# Side-chain substitutions in a minibinder against a Lutimonas META domain-containing protein

Target, a META domain-containing protein from Lutimonas: MKYLLFVLTLALTTMNPDKEGSELMKEWKVIKIKGVEKLSSSPTIEFQKEDSKAGGFAGCNNYFSTYKLSGNTLSFGNTGSTRKMCPDMSVENAFLNLLPRIARYEIVKKELYLYDQTDEILITAISQ

Starting design, a 64-residue minibinder: HHMSPEDLEDMKDWFRSEMKEIKENGGDPEEQAEQMQFMRSWMKDYGTPEELEELEEELEEILQ

This is the structural model for those sequences.
Amino acid sequence: MKYLLFVLTLALTTMNPDKEGSELMKEWKVIKIKGVEKLSSSPTIEFQKEDSKAGGFAGCNNYFSTYKLSGNTLSFGNTGSTRKMCPDMSVENAFLNLLPRIARYEIVKKELYLYDQTDEILITAISQ
Amino acid sequence: HHMSPEDLEDMKDWFRSEMKEIKENGGDPEEQAEQMQFMRSWMKDYGTPEELEELEEELEEILQ
């Protein structure tokens, strides 16, 4: 019993890459952005498996992009946005400027961490 | 899924600008096809079937 169950659970945990991607496929509310002390607005990120789409609210405008995903490696493609002007554009500018730097993700419980190539945390978000 | 008329036009303008850039940079057929599919995918979420078809025709004209 105990040894058999232990072996089975280890085998399941080593078969991963696609299962971690499935946890990513939901809507995330951004709670921290590198270089921004307070968020006057909360960007969102929704990952969709269909057509590898990623998009949401950037702080003022809606944005739309694509992603590439392999295991926990994650990168964003070209990003477009609507062109509305808001009194405070600082959150949106910071958020959108960091997207091209994202190289990896990790999910711990309900929190999503987005990292650059040096493992610096760029964005932290929570699932909705 | 709905977007204000102004926001939707901004999205369409972004697709027009990207396709013009692809054409000006040599018109790689694979890049053109990928950008067209990207446009279709997002327009399905925010546009009508008619708006998608019209934009598709506009992008085809840019590529000519």

The site on the target combines strand residues, including K53, A54, G55, F64, S65 and T66, with loop residues, including D51, N62 and the stretch from N78 to R83. The starting binder meets it with two helices. From the first, M11, W14 and F15 gather around the target's F64, D10 and D13 form salt bridges with its R83, and E18 hydrogen-bonds to its N78. From the second, F38 and W42 lie against the strands, while S41 and D45 supply polar contacts near the target's K53.

All structures and effects described here come from a structure prediction model, and no binding was measured. Each variant is built from and compared with the reference, the best design up to that point, which is initially the starting design.

## 1. W14L/E18T/S41D

The triple substitution W14L/E18T/S41D ranks far worse than the starting design. The variant cannot be placed reliably on the target, so only the original contacts can be read. Binder W14 lies against the target's F64 and N78 to G80, E18 bonds to target N78, and S41 touches target D51 and K53. Leucine covers less surface than tryptophan, threonine has less reach than glutamate, and aspartate would bring a negative charge beside D51. Any of these could contribute.

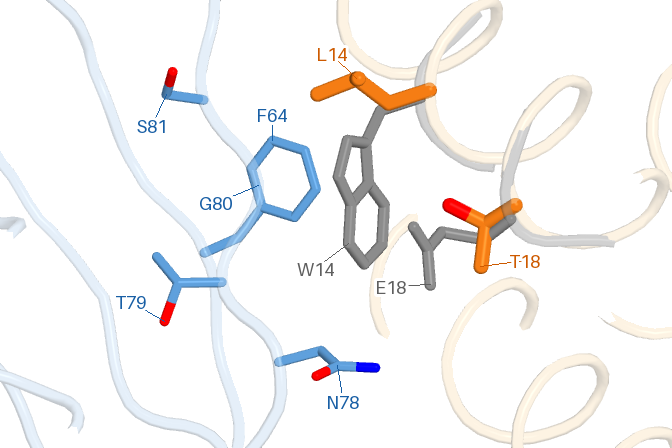
W14L and E18T are laid onto the earlier design's pose near target F64 and N78 to S81, with old side chains in gray, new ones in orange and target residues in blue. The close-ups each come from a single predicted structure, whose polar contacts are dashed; the description keeps to bonds found in a majority of the models.

## 2. Q37M

Q37M leaves the ranking essentially unchanged and is not kept. Binder Q37, on the second helix, only grazes the target's D51, and methionine makes no persistent contact. The position seems too peripheral for this exchange of an amide for a hydrophobic side chain to matter.

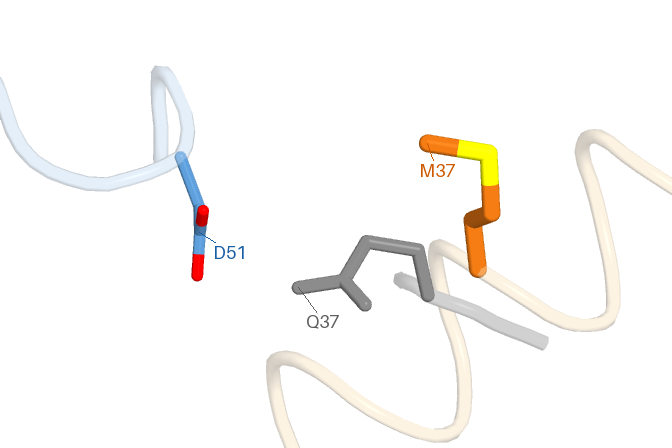
Q37M is shown with target D51.

## 3. S41R

S41R is predicted to impair binding, and the starting design remains the reference. The binder's serine hydrogen-bonds to target D51 and also rests against target K53, bonding to it through its own backbone. Arginine retains only packing against D51, while binder F38 gains a contact with target N78. Although arginine beside an aspartate suggests a salt bridge, none forms. A long, positive side chain probably fits poorly so close to K53.

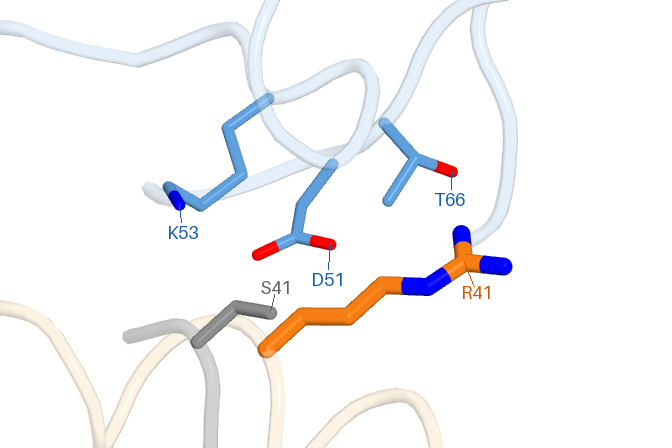
S41R is shown with target D51, K53 and T66.

## 4. W14F

W14F ranks better and becomes the reference. Phenylalanine keeps the tryptophan's contacts with target F64, T79 and G80 but gives up N78, which binder F38 now touches. Binder S41 also loses its hydrogen bond to target D51. The smaller ring may sit more comfortably between F64 and the loop, where glycine leaves the backbone accessible, although the contacts alone do not account for the gain.

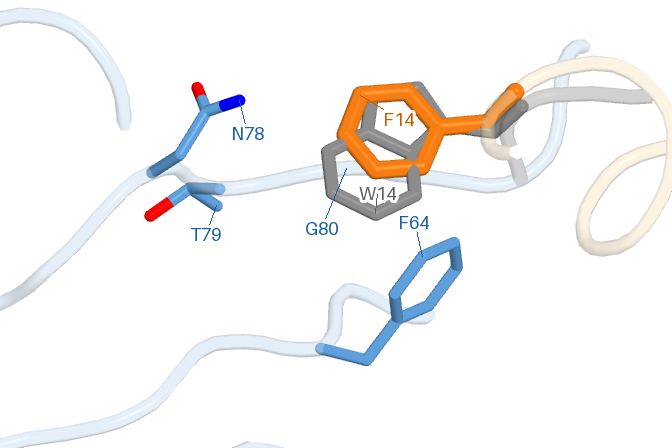
W14F is shown with target F64, N78, T79 and G80.

## 5. D7A/M11Q/Q35V

With D7A/M11Q/Q35V the design ranks far worse, and no dependable pose emerges. In the reference, binder D7 touches target T82, M11 packs against target F64, and Q35 has no lasting contact. Placing a polar amide in the hydrophobic cluster around F64 is a plausible cause, but its effect cannot be separated from those of the other substitutions. The reference stands.

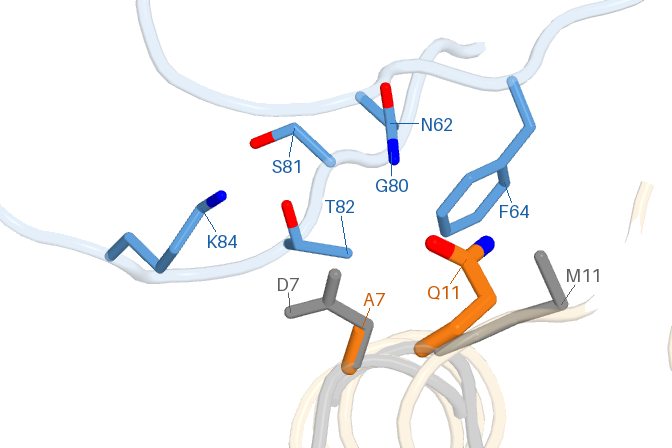
M11Q and D7A are laid onto the earlier design's pose near target N62, F64 and T82.

## 6. W42V

W42V is predicted to impair binding severely and is discarded. The binder's tryptophan spreads across target K53, A54, G55 and F64 and hydrogen-bonds to the backbone of target S65. Valine reaches only F64. Binder S41 gains hydrogen bonds to target D51 and K53, while F38 loses target N78. This single substitution suggests that hydrophobicity is not enough at position 42: the strand surface seems to need the broad indole ring, its hydrogen-bond donor, or both.

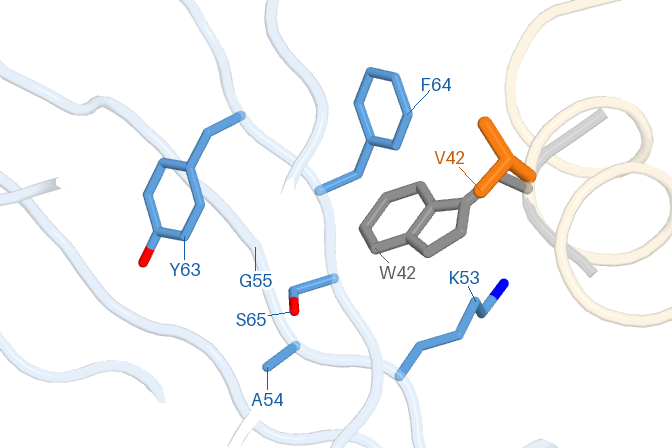
W42V is shown with target K53, A54, G55, F64 and S65.

## 7. E18P

E18P also ranks far worse and is not kept. The hydrogen bond from binder position 18 to target N78 disappears, and the changes spread: binder F15 and F38 both lose target F64, and F38 loses N78. New bonds from binder Q37 and S41 to target D51 do not compensate. Proline lacks the backbone amide hydrogen that a helix uses, so the result may reflect distortion of the first helix as much as loss of the glutamate.

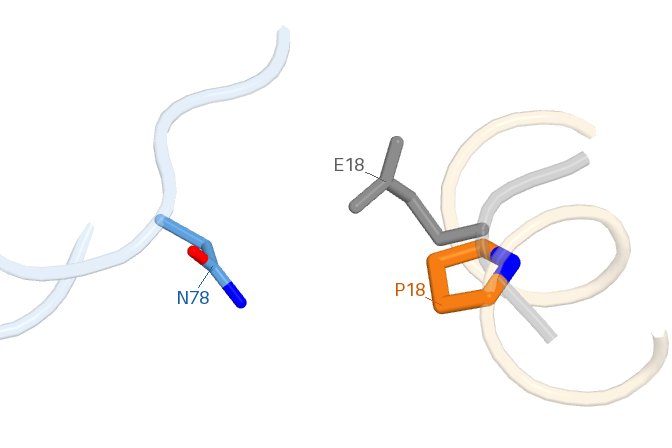
E18P is shown with target N78.

## 8. E18R/W42M/D45N

The combination E18R/W42M/D45N ranks far below the reference, which is retained. Binder R18 fails to hold target N78. M42 still touches target K53 and F64 but loses A54, G55 and the backbone bond to S65, and neutral N45 rests against K53 without a salt bridge.

Further away, binder D10 loses its packing and backbone hydrogen bond with target R83, D7 moves from target T82 to N62, and F38 picks up target T79. The reduced coverage at position 42 recalls W42V, though all three substitutions may share in the loss.

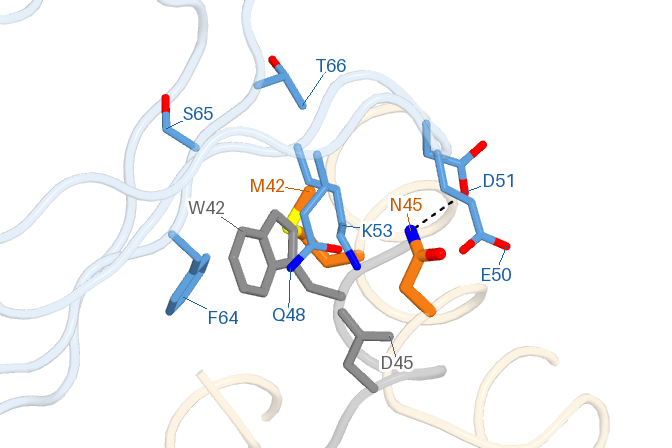
W42M and D45N are shown with target D51, K53, F64 and S65.

## 9. D10N/F15M/W42R

D10N/F15M/W42R is predicted to impair binding greatly and is dropped. Its position on the target is uncertain. Asparagine removes the charge with which binder D10 pairs with target R83, methionine removes an aromatic neighbour of target F64, and arginine puts a positive charge where W42 lay against target K53. W42V makes position 42 a likely contributor, but does not clear the other two.

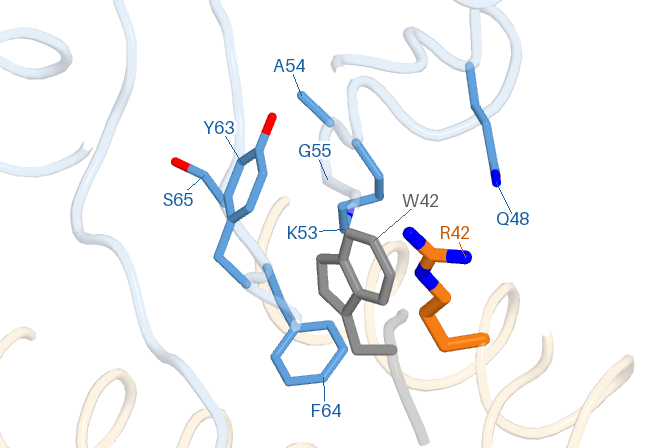
W42R is shown with target K53, A54, G55, F64 and S65.

## 10. Q35A/Q37K/F38E

Q35A/Q37K/F38E ranks about level with the reference and does not replace it. Neither A35 nor K37 of the binder holds a target contact. Binder F38 touches target F64, S65, T66 and N78, whereas glutamate keeps only T66.

Around it, binder F14 gains target N78 and S41 bonds to target D51 and K53, while W42 loses target G55 and binder K44 loses a salt bridge with D51. These shifts may offset one another. Despite its broad contact, the ring at position 38 appears dispensable in this combination.

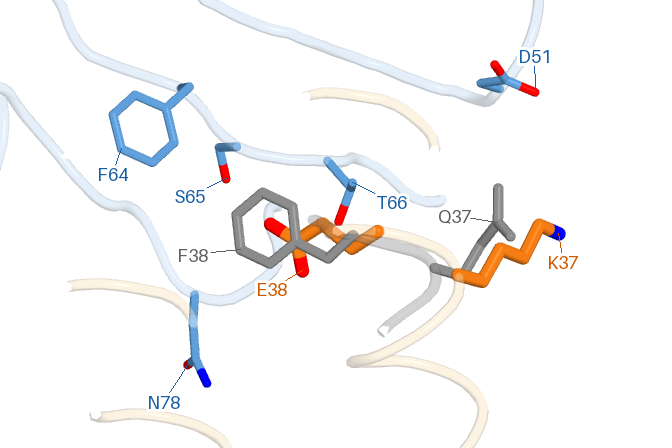
F38E and Q37K are shown with target D51, F64, S65, T66 and N78.

## 11. M3W/Q37K/F38E

M3W/Q37K/F38E is predicted to improve binding, and all three substitutions pass into the reference. Binder M3, in the N-terminal loop, has no persistent contact, but tryptophan reaches target N62, F64 and T82. Binder K37 only brushes target D51, and E38 again keeps just target T66. Binder F14 and E18 gain packing against target N78 and S41 regains its bond to D51, while the W42 contact with target G55 and the K44 salt bridge are lost.

Since Q37K/F38E brought no gain in the previous variant, W3 is the likeliest source of the improvement, presumably by extending the cover around F64. The comparison is imperfect because that variant also carried Q35A.

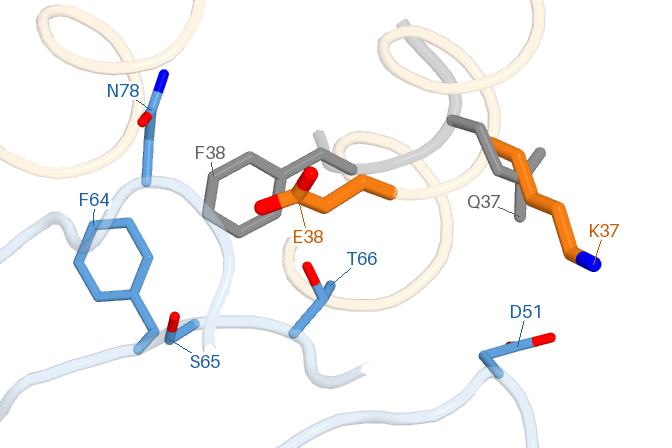
F38E and Q37K are shown near target D51, F64, T66 and N78.

## 12. H1N/D7E/F15Y

H1N/D7E/F15Y ranks better and is carried forward as the reference. The binder's first residue loses a marginal contact with target N62, E7 touches target T82 as the aspartate did, and Y15 takes over the phenylalanine's place against target F64. The latter two changes are conservative, preserving a negative charge and an aromatic ring. The contacts do not explain the gain, and no single substitution can be credited.

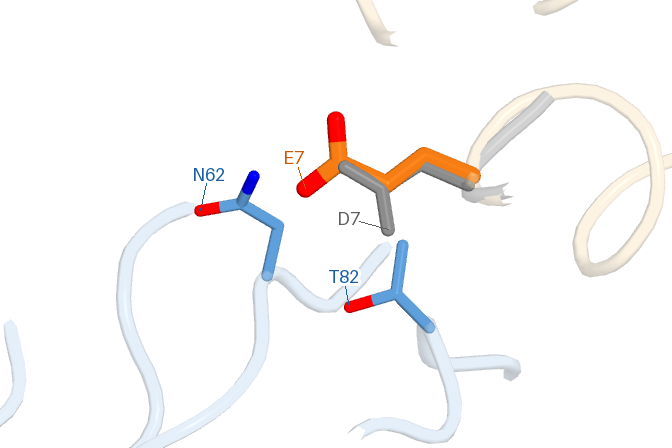
D7E is shown with target N62 and T82.

## 13. D10Q/F14S/S41W

D10Q/F14S/S41W ranks far worse, yields no trustworthy pose and is set aside. Each substitution alters a well-connected binder residue. Glutamine cannot reproduce the D10 salt bridge with target R83, serine removes the ring between target F64 and the N78 to G80 loop, and tryptophan brings bulk where S41 bonds to target D51 and K53. Crowding at position 41 would agree with S41R, but the individual costs are unknown.

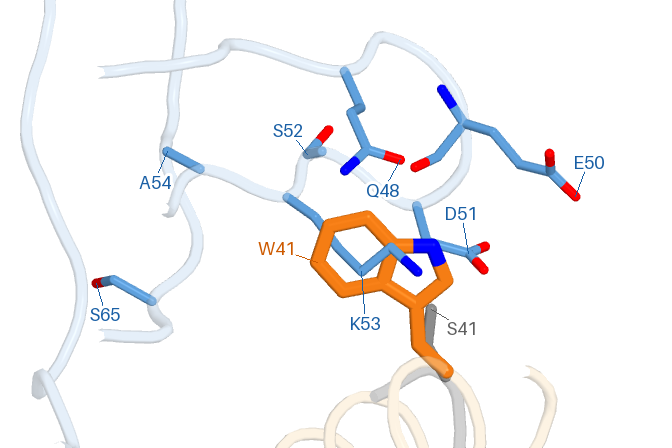
S41W is laid onto the earlier design's pose near target D51, S52 and K53.

## 14. Y15P/E18M/E38I

For Y15P/E18M/E38I the prediction is a large impairment of binding, so the reference is unchanged. No reliable arrangement of the complex is found. Proline replaces a binder ring that touches target F64 and may disrupt the first helix, methionine gives up the carboxylate that bonds to target N78, and isoleucine alters the contact with target T66. Helix disruption would fit the earlier E18P result, though it is not isolated here.

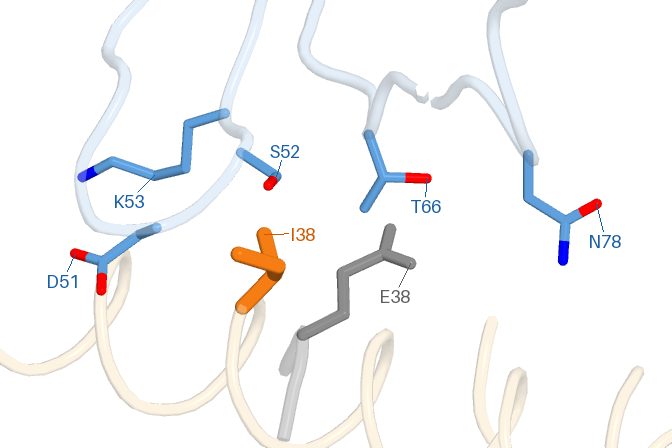
E38I is shown with target D51, K53, T66 and N78.

## 15. W3H

W3H ranks worse, and the tryptophan stays. Where binder W3 packs against target N62, F64 and T82, histidine merely skims N62. The smaller, more polar ring apparently cannot span this patch. Because it is made alone, this substitution supports the earlier inference that W3 contributes to the interface.

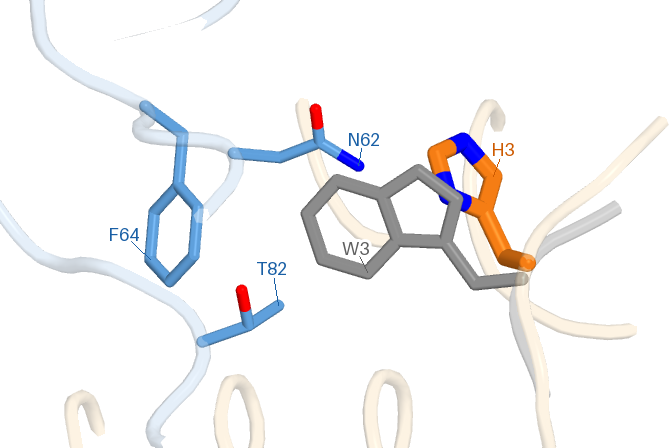
W3H is shown with target N62, F64 and T82.

## 16. E7R/K37M/E38Q

E7R/K37M/E38Q falls far down the ranking and is not adopted. The binder no longer has a well-defined place on the target. In the reference, binder E7 touches target T82, K37 grazes target D51 and E38 touches target T66. Methionine at 37 was tolerated earlier, and position 38 has accepted very different side chains, so suspicion falls on the charge reversal at position 7, near the loop bearing target R83. This remains an inference from a combined change.

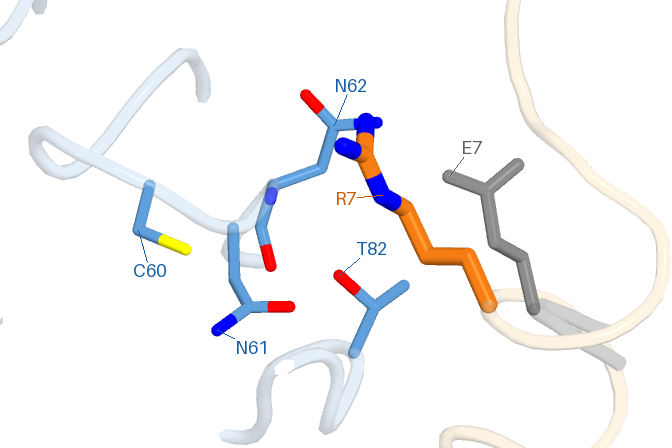
E7R is laid onto the earlier design's pose near target N61, N62 and T82.

## The resulting design and the preferences of the site

The best design is variant 12, which carries H1N/M3W/D7E/W14F/F15Y/Q37K/F38E. It ranks far better than the starting design, and its interface is predicted with confidence.

Final sequence: NHWSPEELEDMKDFYRSEMKEIKENGGDPEEQAEQMKEMRSWMKDYGTPEELEELEEELEEILQ

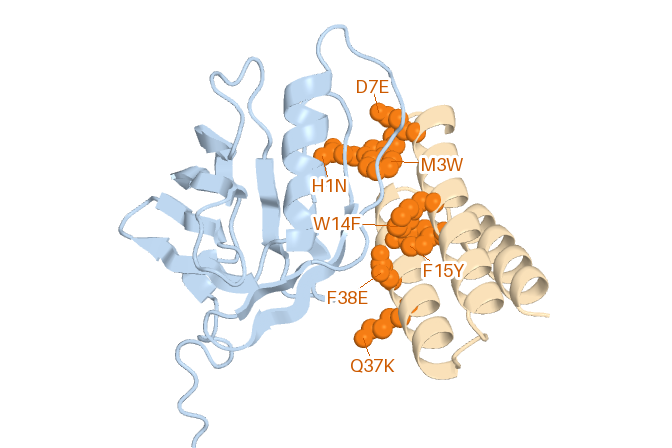
The whole final complex is shown with the target in pale blue, the binder in pale orange and the side chains that differ from the start as orange spheres.

The predictions favor a largely aromatic cluster around the target's F64, built from binder W3, M11, F14, Y15 and W42. Single substitutions give the clearest guidance: tryptophan is preferred to valine at 42, where it covers the strands and bonds to their backbone; tryptophan is preferred to histidine at 3; and phenylalanine is preferred to tryptophan at 14.

Around this core, they favor a small serine at binder position 41, beside target D51 and K53. The best design also holds acidic residues at 10 and 13 for target R83, at 45 for target K53, at 18 for target N78 and at 7 beside target T82. Support for these is weaker, since 13 is never varied and the others change only in combination or to proline. Binder positions 37 and 38 appear more permissive. The changes to avoid, on these predictions, are shrinking the rings at 3 and 42, putting a long positive side chain at 41 and introducing proline into the first helix.